Reading a nanobody interface with an ArsR-type protein

The surface this nanobody covers is a stretch of beta strand and its neighbouring loops and helix ends, where exposed backbone runs among hydrophobic and charged side chains. It belongs to an HTH arsR-type domain-containing protein from Bacillaceae. All structures and binding changes here are computational predictions, not laboratory observations.

Target sequence: MVNLYKLLADPTRKKILSLTAKREYTQKELVSSFDMSQPGIKKHIDMLIDEKLLLIRREGKYNYYRLNQSLFEKEAIQAKKEINHILKSKLDRLNDFLEEE

Starting nanobody: QVQLVESGGGSVQAGGSLRLSCAASGNIDSFASMGWFRQAPGKEREGVAALVTGYGTTYYADSVKGRFTVSLDNAKNTVYLQMNSLKPEDTALYYCAAGLLYDAGRPLAPDSYDYWGQGTQVTVSA

Computed backbone of the complex, before any changes:
């Protein structure tokens, strides 16, 4: 199960996901998009790979990363449902309170 | 959980044709690659064909090149293997596979594929 909330809490991972949603990127291209060391960017890439949010095409010495868009959309829908459930619970408790004699 | 289900296997005479289908439970766009593999009794599993999702690039084992065609129908979420000019040595259990990594240097290597079907039998008689 993907922990989308933890992944999106980090601005670097959010930007990686946003960039790779538009086209494939190499690690070098991703590094040049940040003021961060190459090992720092690789750590974030590896976290996204571990959660299956990046698809990889290897060609020669290069890996090309793109967003696993179908998985991301599925998890985003699930997260929205969880948030809506929390909000409904709060409204239901308020309604119960207001309906007391 | 990803599930791949092959169908379309059967028995044919040499020179005949079959089309295998692989239905995926998840969206095929969630994978970097789809592949077909086969295993004859007493032999190692070998790659037959691979398809890169999104780009449609295909690769074939030398033993099937020109005879087999892999294709993808996005609307049906299904990968096909069209097998023409079948030979007795094509007799095998055929597997569909999907991967989150596509390696152009080793497109038919089984260790690049993360999900596997149960297989469908193809038997080619002389």
């Amino acid at each position: 199960m993907v922990n989308l909330y933890k992944l999106l809490a980090d601005p670097t991972r959010k930007k990686i996901l946003s960039l790779t949603a538009k086209r494939e990127y190499t690690q070098k291209e991703l590094v040049s998009s940040f003021d961060m060391s190459q090992p720092g960017i690789k750590k974030h890439i590896d976290m996204l790979i571990d959660e299956k949010l990046l698809l990889i095409r290897r060609e020669g010495k290069y890996n090309y990363y793109r967003l696993n868009q179908s998985l991301f959309e599925k998890e985003a829908i699930q997260a929205k449902k969880e948030i809506n459930h929390i909000l409904k619970s709060k409204l239901d408790r308020l309604n119960d309170f207001l309906e007391e004699e | 959980q990803v599930q791949l289900v092959e169908s379309g296997g059967g028995s044919v005479q040499a020179g005949g044709s079959l089309r295998l289908s692989c239905a995926a439970s998840g969206n095929i766009d969630s994978f970097a690659s789809m592949g077909w593999f086969r295993q004859a009794p007493g032999k190692e599993r070998e790659g037959v064909a691979a398809l890169v999702t999104g780009y449609g690039t295909t690769y074939y084992a030398d033993s099937v090149k020109g005879r087999f065609t892999v294709s993808l129908d996005n609307a049906k979420n299904t990968v096909y293997l069209q097998m023409n000019s079948l030979k007795p040595e094509d007799t095998a259990l055929y597997y569909c596979a999907a991967g989150l990594l596509y390696d152009a240097g080793r497109p038919l290597a089984p260790d690049s594929y993360d999900y596997w079907g149960q297989g469908t039998q193809v038997t080619v008689s002389a």

Residues are numbered sequentially along each chain, without an antibody numbering scheme. At the start, the binder's CDR3 lies along the target strand, with Leu100, Tyr102 and Ala104 hydrogen bonding backbone to backbone with target Ile56 and Arg58. CDR1 meets target Asn68 and Ser70, while CDR2 reaches target Glu24, Arg57 and Arg66. Every mutant is a set of binder substitutions made on the running best and compared with it.

Should Y55F, L101Y and Y102V together be avoided?

Result: Yes, predicted binding drops, and the mutant cannot be placed reliably on the target. Phenylalanine lacks the hydroxyl that binder Tyr55 offered target Glu24. In CDR3, a larger ring replaces the leucine against target Ile56 and Arg58, and a small valine replaces the tyrosine against target Arg57. Any of these could be responsible.

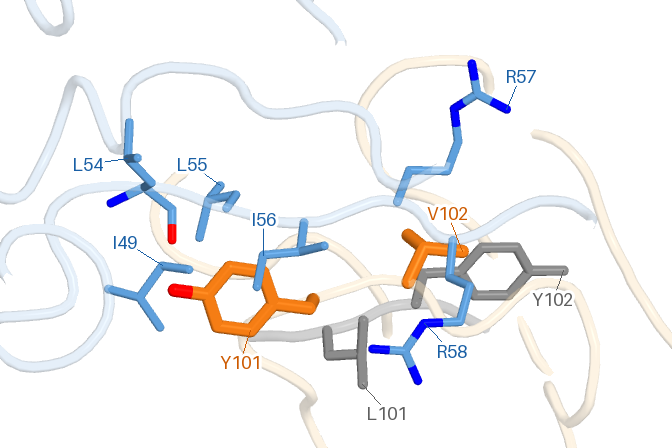
L101Y and Y102V laid onto the earlier pose near target Ile56, Arg57 and Arg58, with old side chains gray, new ones orange and the target's residues blue. Only one of the repeated predictions is pictured each time, with dashes for its possible hydrogen bonds; some don't hold up in repeat predictions, and the text doesn't count them.

Judge the D29L, G54P and G105D mutant: does binding to the target drop?

Result: No, it is predicted to climb, and this becomes the running best. In CDR2, Pro54 now rests against target Arg66, and in CDR3, Asp105 hydrogen bonds to the backbone of target Gly60. Leu29 remains peripheral, and binder Asp103 loses its salt bridge to target Arg58. Replacing glycines may also steady the loops, but no single substitution can take the credit.

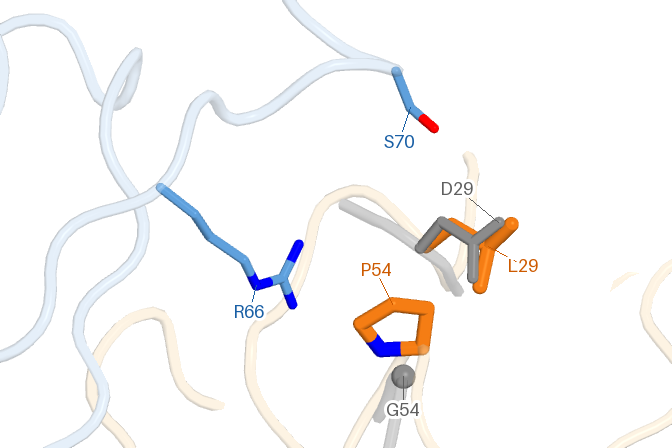
D29L and G54P, with target Arg66 and Ser70.

Is the combination of S30V, L100S and L101Q harmful or helpful?

Result: Very harmful, the model suggests, and no dependable pose emerges. Binder Leu100 lay against target Lys52 and Leu55, and Leu101 against target Ile56 and Arg58. Making both polar plausibly strips the strand of its hydrophobic cover. Ser30's bond to target Asn68 used the backbone, so valine's effect there is unclear.

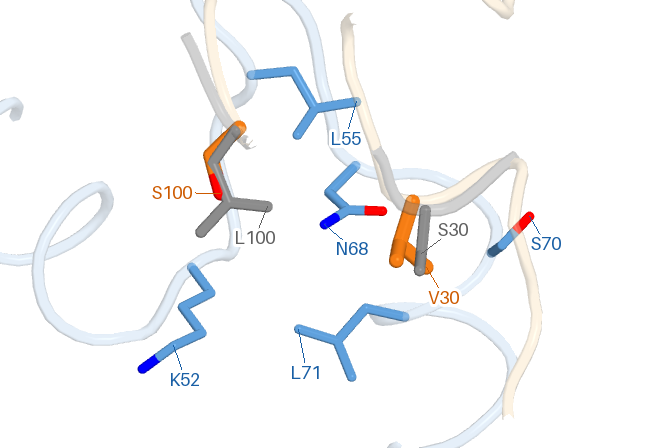
S30V and L100S laid onto the earlier pose, with target Lys52, Leu55 and Asn68.

How do S30N, D103L and D105G alter the way the binder recognises the target?

Result: Predicted recognition worsens sharply, leaving no trustworthy pose. Position 30 changes beside target Asn68, and CDR3 gives up the acids beside target Arg58 and Gly60. Leucine cannot complement an arginine's charge, which is one possible cause.

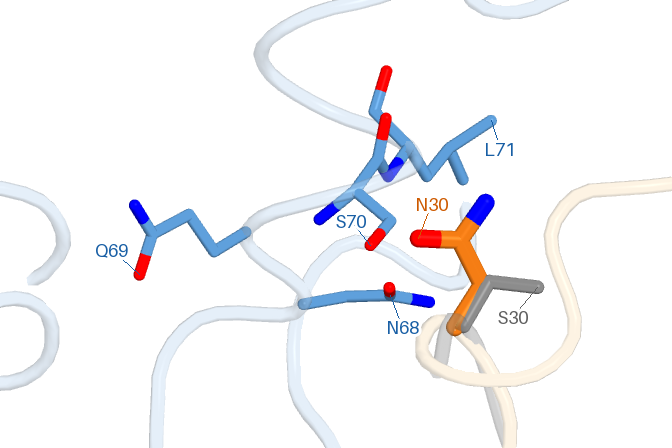
S30N laid onto the earlier pose, with target Asn68, Ser70 and Leu71.

Should L100I be avoided?

Result: No, it boosts predicted binding and is carried forward. Like leucine, Ile100 sits against target Lys52 and Leu55 and pairs its backbone with target Ile56. The unchanged contacts do not explain the gain, though isoleucine's shape may fit this spot better.

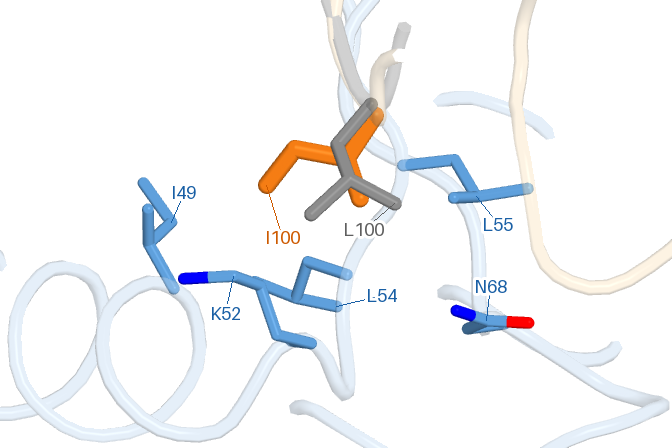
L100I, with target Lys52, Leu54 and Leu55.

Judge the A32G, T53M and A104G mutant: does binding drop?

Result: Yes, computed binding drops steeply, and the pose becomes uncertain. Binder Ala32 only grazed the target, Thr53 had a backbone hydrogen bond with target Arg66, and Ala104 paired with target Arg58 while touching Glu59. The new glycines could loosen their loops, or the long methionine could crowd CDR2.

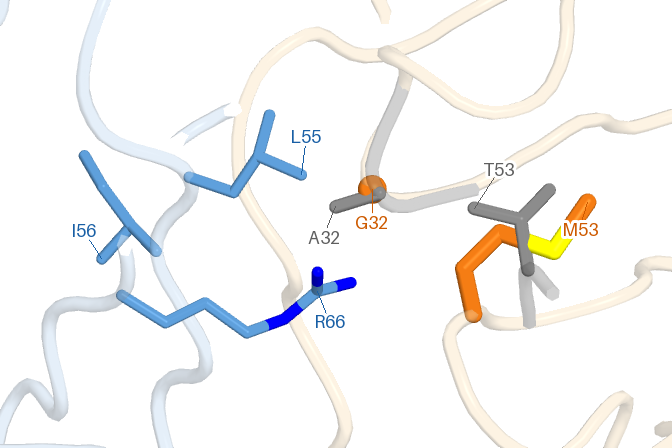
A32G and T53M laid onto the earlier pose, with target Leu55, Ile56 and Arg66.

Is V52S harmful or helpful?

Result: Helpful, by prediction, so it joins the running best. Neither valine nor serine at this CDR2 position makes lasting contact with the target. Nearby, binder Pro54 settles against target Arg66 and Tyr55 engages target Glu24, although binder Tyr102 slips off target Arg57. The smaller side chain may work indirectly, letting CDR2 sit better.

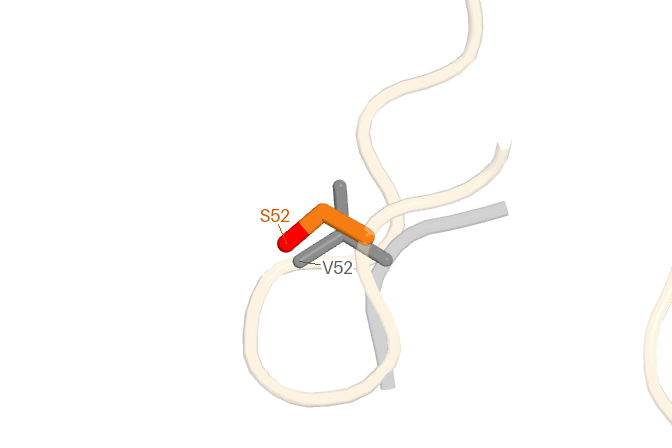
V52S, with no target residue close enough to draw.

How do L101Q, D103E and Y115D alter recognition?

Result: Modelled recognition worsens. Binder Glu103 makes a salt bridge with target Arg58, but Gln101 loses leucine's contact with that arginine and keeps only target Ile56. Position 115 just brushes target Lys52 before and after. The new charge pair may not make up for poorer hydrophobic contact.

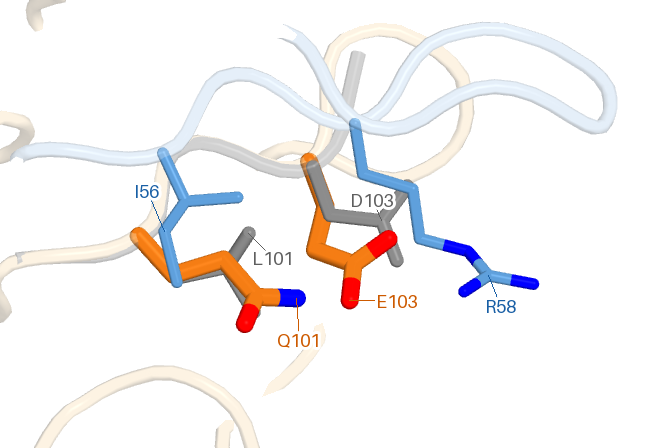
L101Q and D103E, with target Ile56 and Arg58.

Should A109P be avoided?

Result: Yes, in this background predicted binding drops. This CDR3 position has no stable target contact as either residue. Binder Tyr102 and Asp114 gain contact with target Arg57 and Lys52 respectively, while binder Pro54 and Tyr55 no longer rest on target Arg66 and Glu24. Proline may shift the loops, but this trade does not clearly explain the loss.

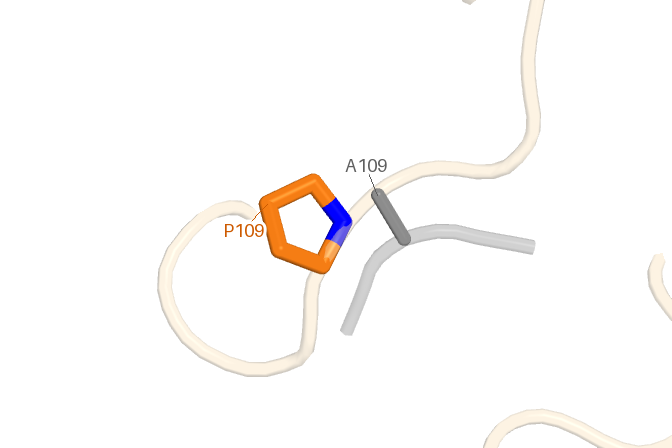
A109P, with no target residue close enough to draw.

Judge the A104D mutant: does binding drop?

Result: Yes, it is expected to drop. Asp104 keeps alanine's backbone pairing with target Arg58, but brings a negative charge close to target Glu59. Repulsion is the likely cost, and the design ranks lower even though binder Asp103 regains its salt bridge to that arginine.

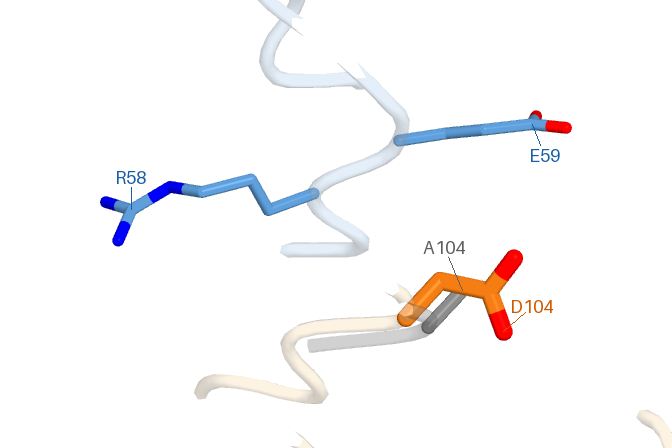
A104D, with target Arg58 and Glu59.

Is the set S30D, T53V and I100V harmful or helpful?

Result: Markedly harmful, in the prediction. Binder Asp30 adds hydrogen bonds to target Ser70 and the Leu71 backbone, and Val100 keeps isoleucine's partners. However, Val53 loses threonine's faint touch on target Arg66, and binder Asn27 leaves target Ser70. These shifts hardly account for so large a loss, but extra hydrogen bonds evidently guarantee nothing.

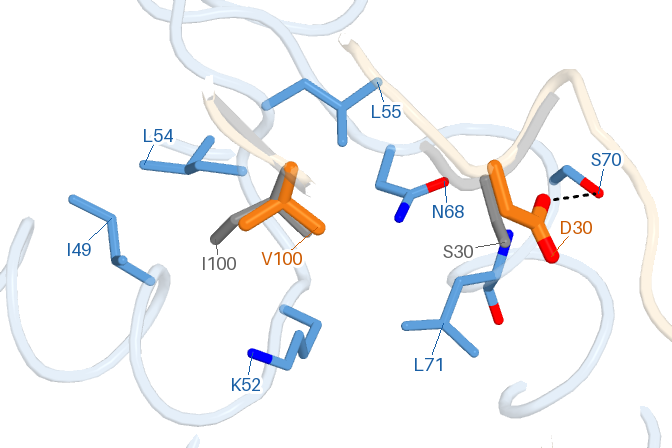
I100V and S30D, with target Lys52, Leu55, Asn68, Ser70 and Leu71.

How does F31E alter recognition?

Result: Predicted recognition becomes far worse, with no convincing pose. Binder Phe31 only skimmed target Leu55 and Arg66, so direct contact is a poor explanation. The ring may support the shape of CDR1, a job that a flexible, charged glutamate would do badly.

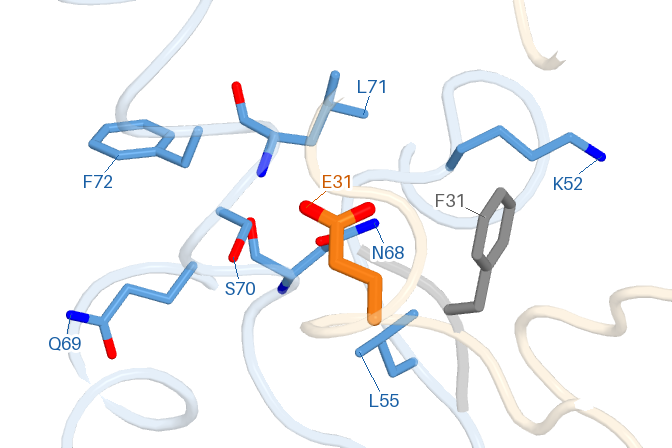
F31E laid onto the earlier pose, with target Leu55, Asn68 and Leu71.

Should L29F, L101F and D105S together be avoided?

Result: Yes, predicted binding falls heavily, and the model cannot settle on a pose. Binder Leu29 was marginal, Leu101 lay against target Ile56 and Arg58, and Asp105 bonded to target Gly60. This is another loss with an aromatic ring at 101, hinting at limited room, though neither ring was tested alone.

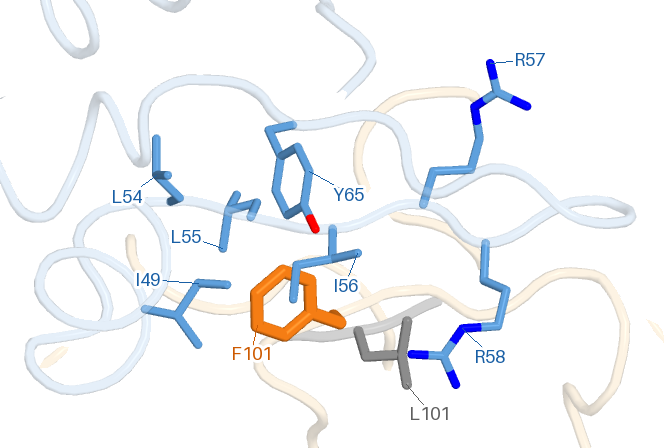
L101F laid onto the earlier pose, with target Ile56, Arg58 and Tyr65.

Judge the S30Y, P54G and I100F mutant: does binding drop?

Result: No, it holds about steady in the model, and the running best stays. Binder Tyr30 keeps the backbone bond to target Asn68 and adds contact with Ser70 and Leu71. Phe100 keeps isoleucine's partners. Gly54 largely lets go of target Arg66, which binder Thr53 now hydrogen bonds. Gains and losses may cancel.

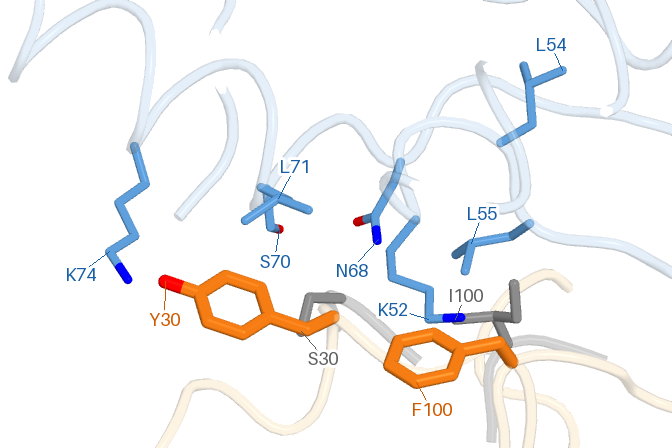
I100F and S30Y, with target Lys52, Leu55, Ser70 and Leu71.

Is Y115N harmful or helpful?

Result: Neither, the prediction suggests, and it is not kept. Binder Tyr115 only grazed target Lys52, so asparagine gives up little by losing touch. Elsewhere, binder Ala32 and Tyr55 gain contacts while Asn27 and Pro54 lose them, with no apparent net effect.

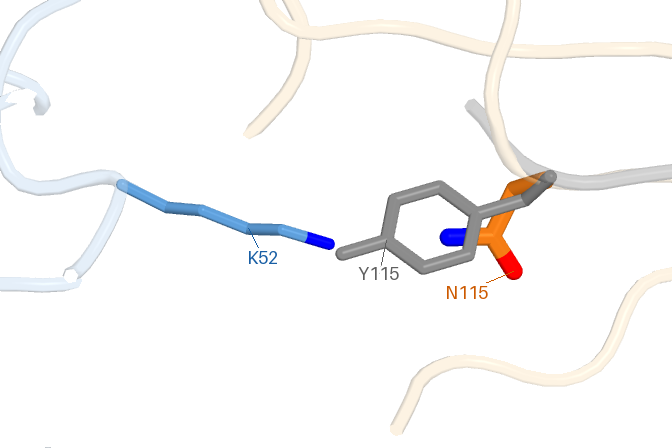
Y115N, with target Lys52.

How does D105G alter recognition?

Result: Computed recognition is essentially unchanged, so the running best retains Asp105. Glycine loses the hydrogen bond to target Gly60, and binder Tyr55 leaves target Glu24 and Arg57, but binder Asp103 recovers its salt bridge with target Arg58. Asp105 therefore looks dispensable here, which shifts suspicion for the earlier S30N, D103L and D105G loss toward the other two substitutions.

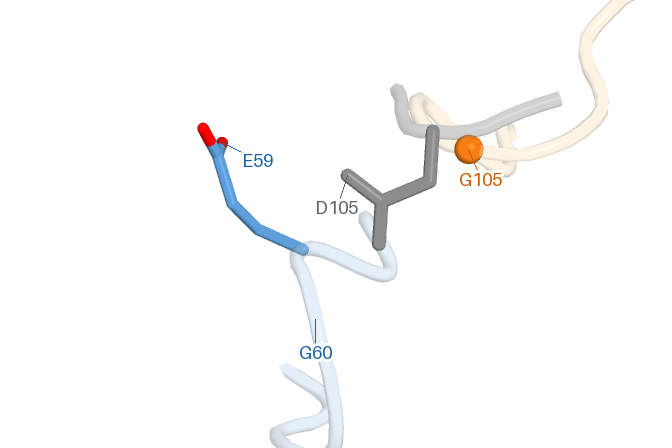
D105G, with target Glu59 and Gly60.

Should L101P be avoided?

Result: Yes, predicted binding plunges, and no credible pose remains. Binder Leu101 covered target Ile56 and Arg58, between residues that pair with the target's backbone. Proline cannot reach as far, and its ring probably distorts that strand as well.

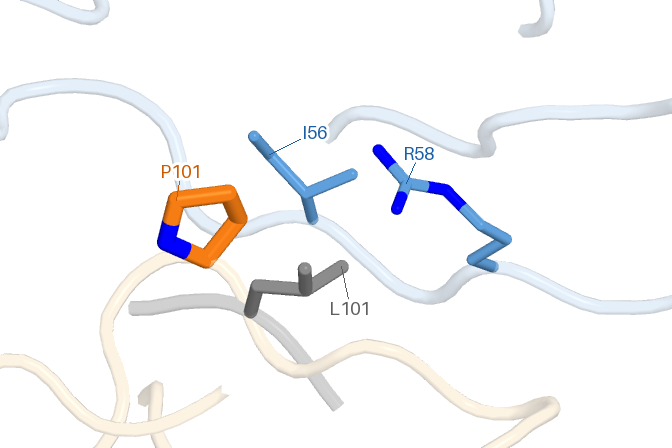
L101P laid onto the earlier pose, with target Ile56 and Arg58.

Judge the F31Y, A104G and D105G mutant: does binding drop?

Result: Yes, the model predicts a large drop and cannot place the binder with confidence. D105G alone was neutral, which points to the others or to the combination. The added hydroxyl at 31 may not fit near target Leu55 and Arg66, or consecutive glycines may loosen the pairing with target Arg58.

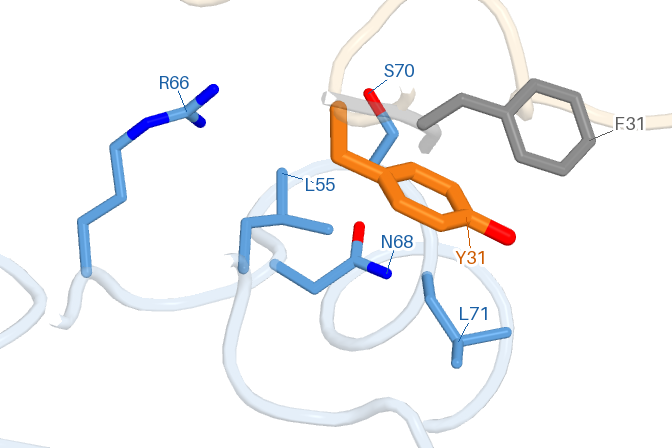
F31Y laid onto the earlier pose, with target Leu55, Arg66 and Asn68.

Is the combination of T57S, A109P and S112E harmful or helpful?

Result: Helpful, as modelled, and it becomes the running best. Binder Glu112 forms a salt bridge with target Arg58 where serine had no lasting contact, while Ser57 and Pro109 stay off the target. Binder Asp103 also pairs with that arginine, and Ala32 and Tyr102 gain contact with target Leu55 and Arg57, though Pro54 leaves target Arg66. Since A109P alone hurt, the new charge pair is an appealing explanation, but it was not isolated.

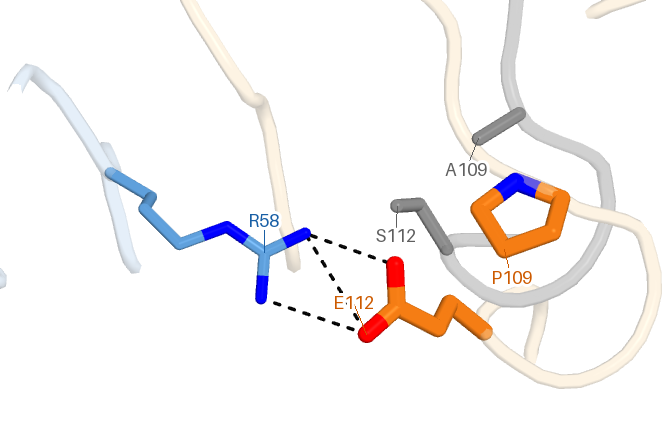
S112E and A109P, with target Arg58.

That mutant is the overall best, carrying D29L, V52S, G54P, T57S, L100I, G105D, A109P and S112E. Its predicted binding is far better than the starting design's, and its modelled interface is confident.

Final nanobody: QVQLVESGGGSVQAGGSLRLSCAASGNILSFASMGWFRQAPGKEREGVAALSTPYGSTYYADSVKGRFTVSLDNAKNTVYLQMNSLKPEDTALYYCAAGILYDADRPLPPDEYDYWGQGTQVTVSA

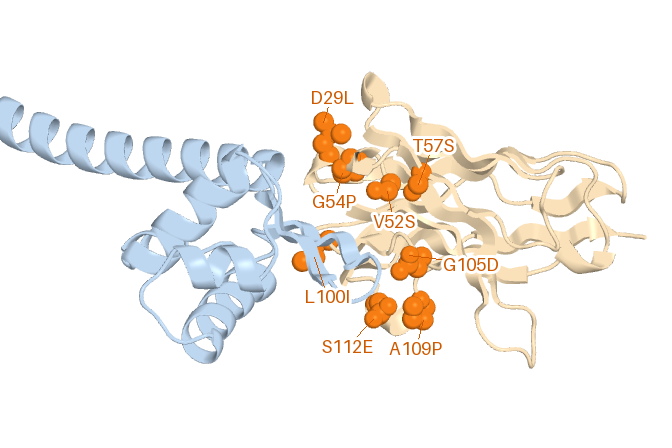
The whole final complex, with the target pale blue, the binder pale orange and side chains that differ from the start as orange spheres.

So what does this target want? The predictions favor a CDR3 whose positions 100, 102 and 104 pair with the backbone of target Ile56 and Arg58. Binder position 100 suits a hydrophobic side chain against target Lys52 and Leu55, with isoleucine preferred over leucine. Leucine is the choice at 101, where every mutant with a replacement fared worse, and small, uncharged alanine suits 104.

Around that strand, the best design places acids by the target's basic residues: binder Asp103 and Glu112 at target Arg58, and binder Asp114 at target Lys52. Binder Tyr55 reaches target Glu24 and, like Tyr102, lies against target Arg57. In CDR1, Asn27, Ser30 and Ala32 meet target Ser70, Asn68 and Leu55 respectively. Residues with little direct contact matter too, with the predictions favoring phenylalanine at binder position 31 and serine at 52, while 105 and 115 appear more forgiving.

They argue against proline at binder position 101, glutamate at 31 and an acid at 104 beside target Glu59. Less firmly, since these came only in combinations, they also discourage polar residues at 100 or 101, aromatic rings at 101 and glycine at 104.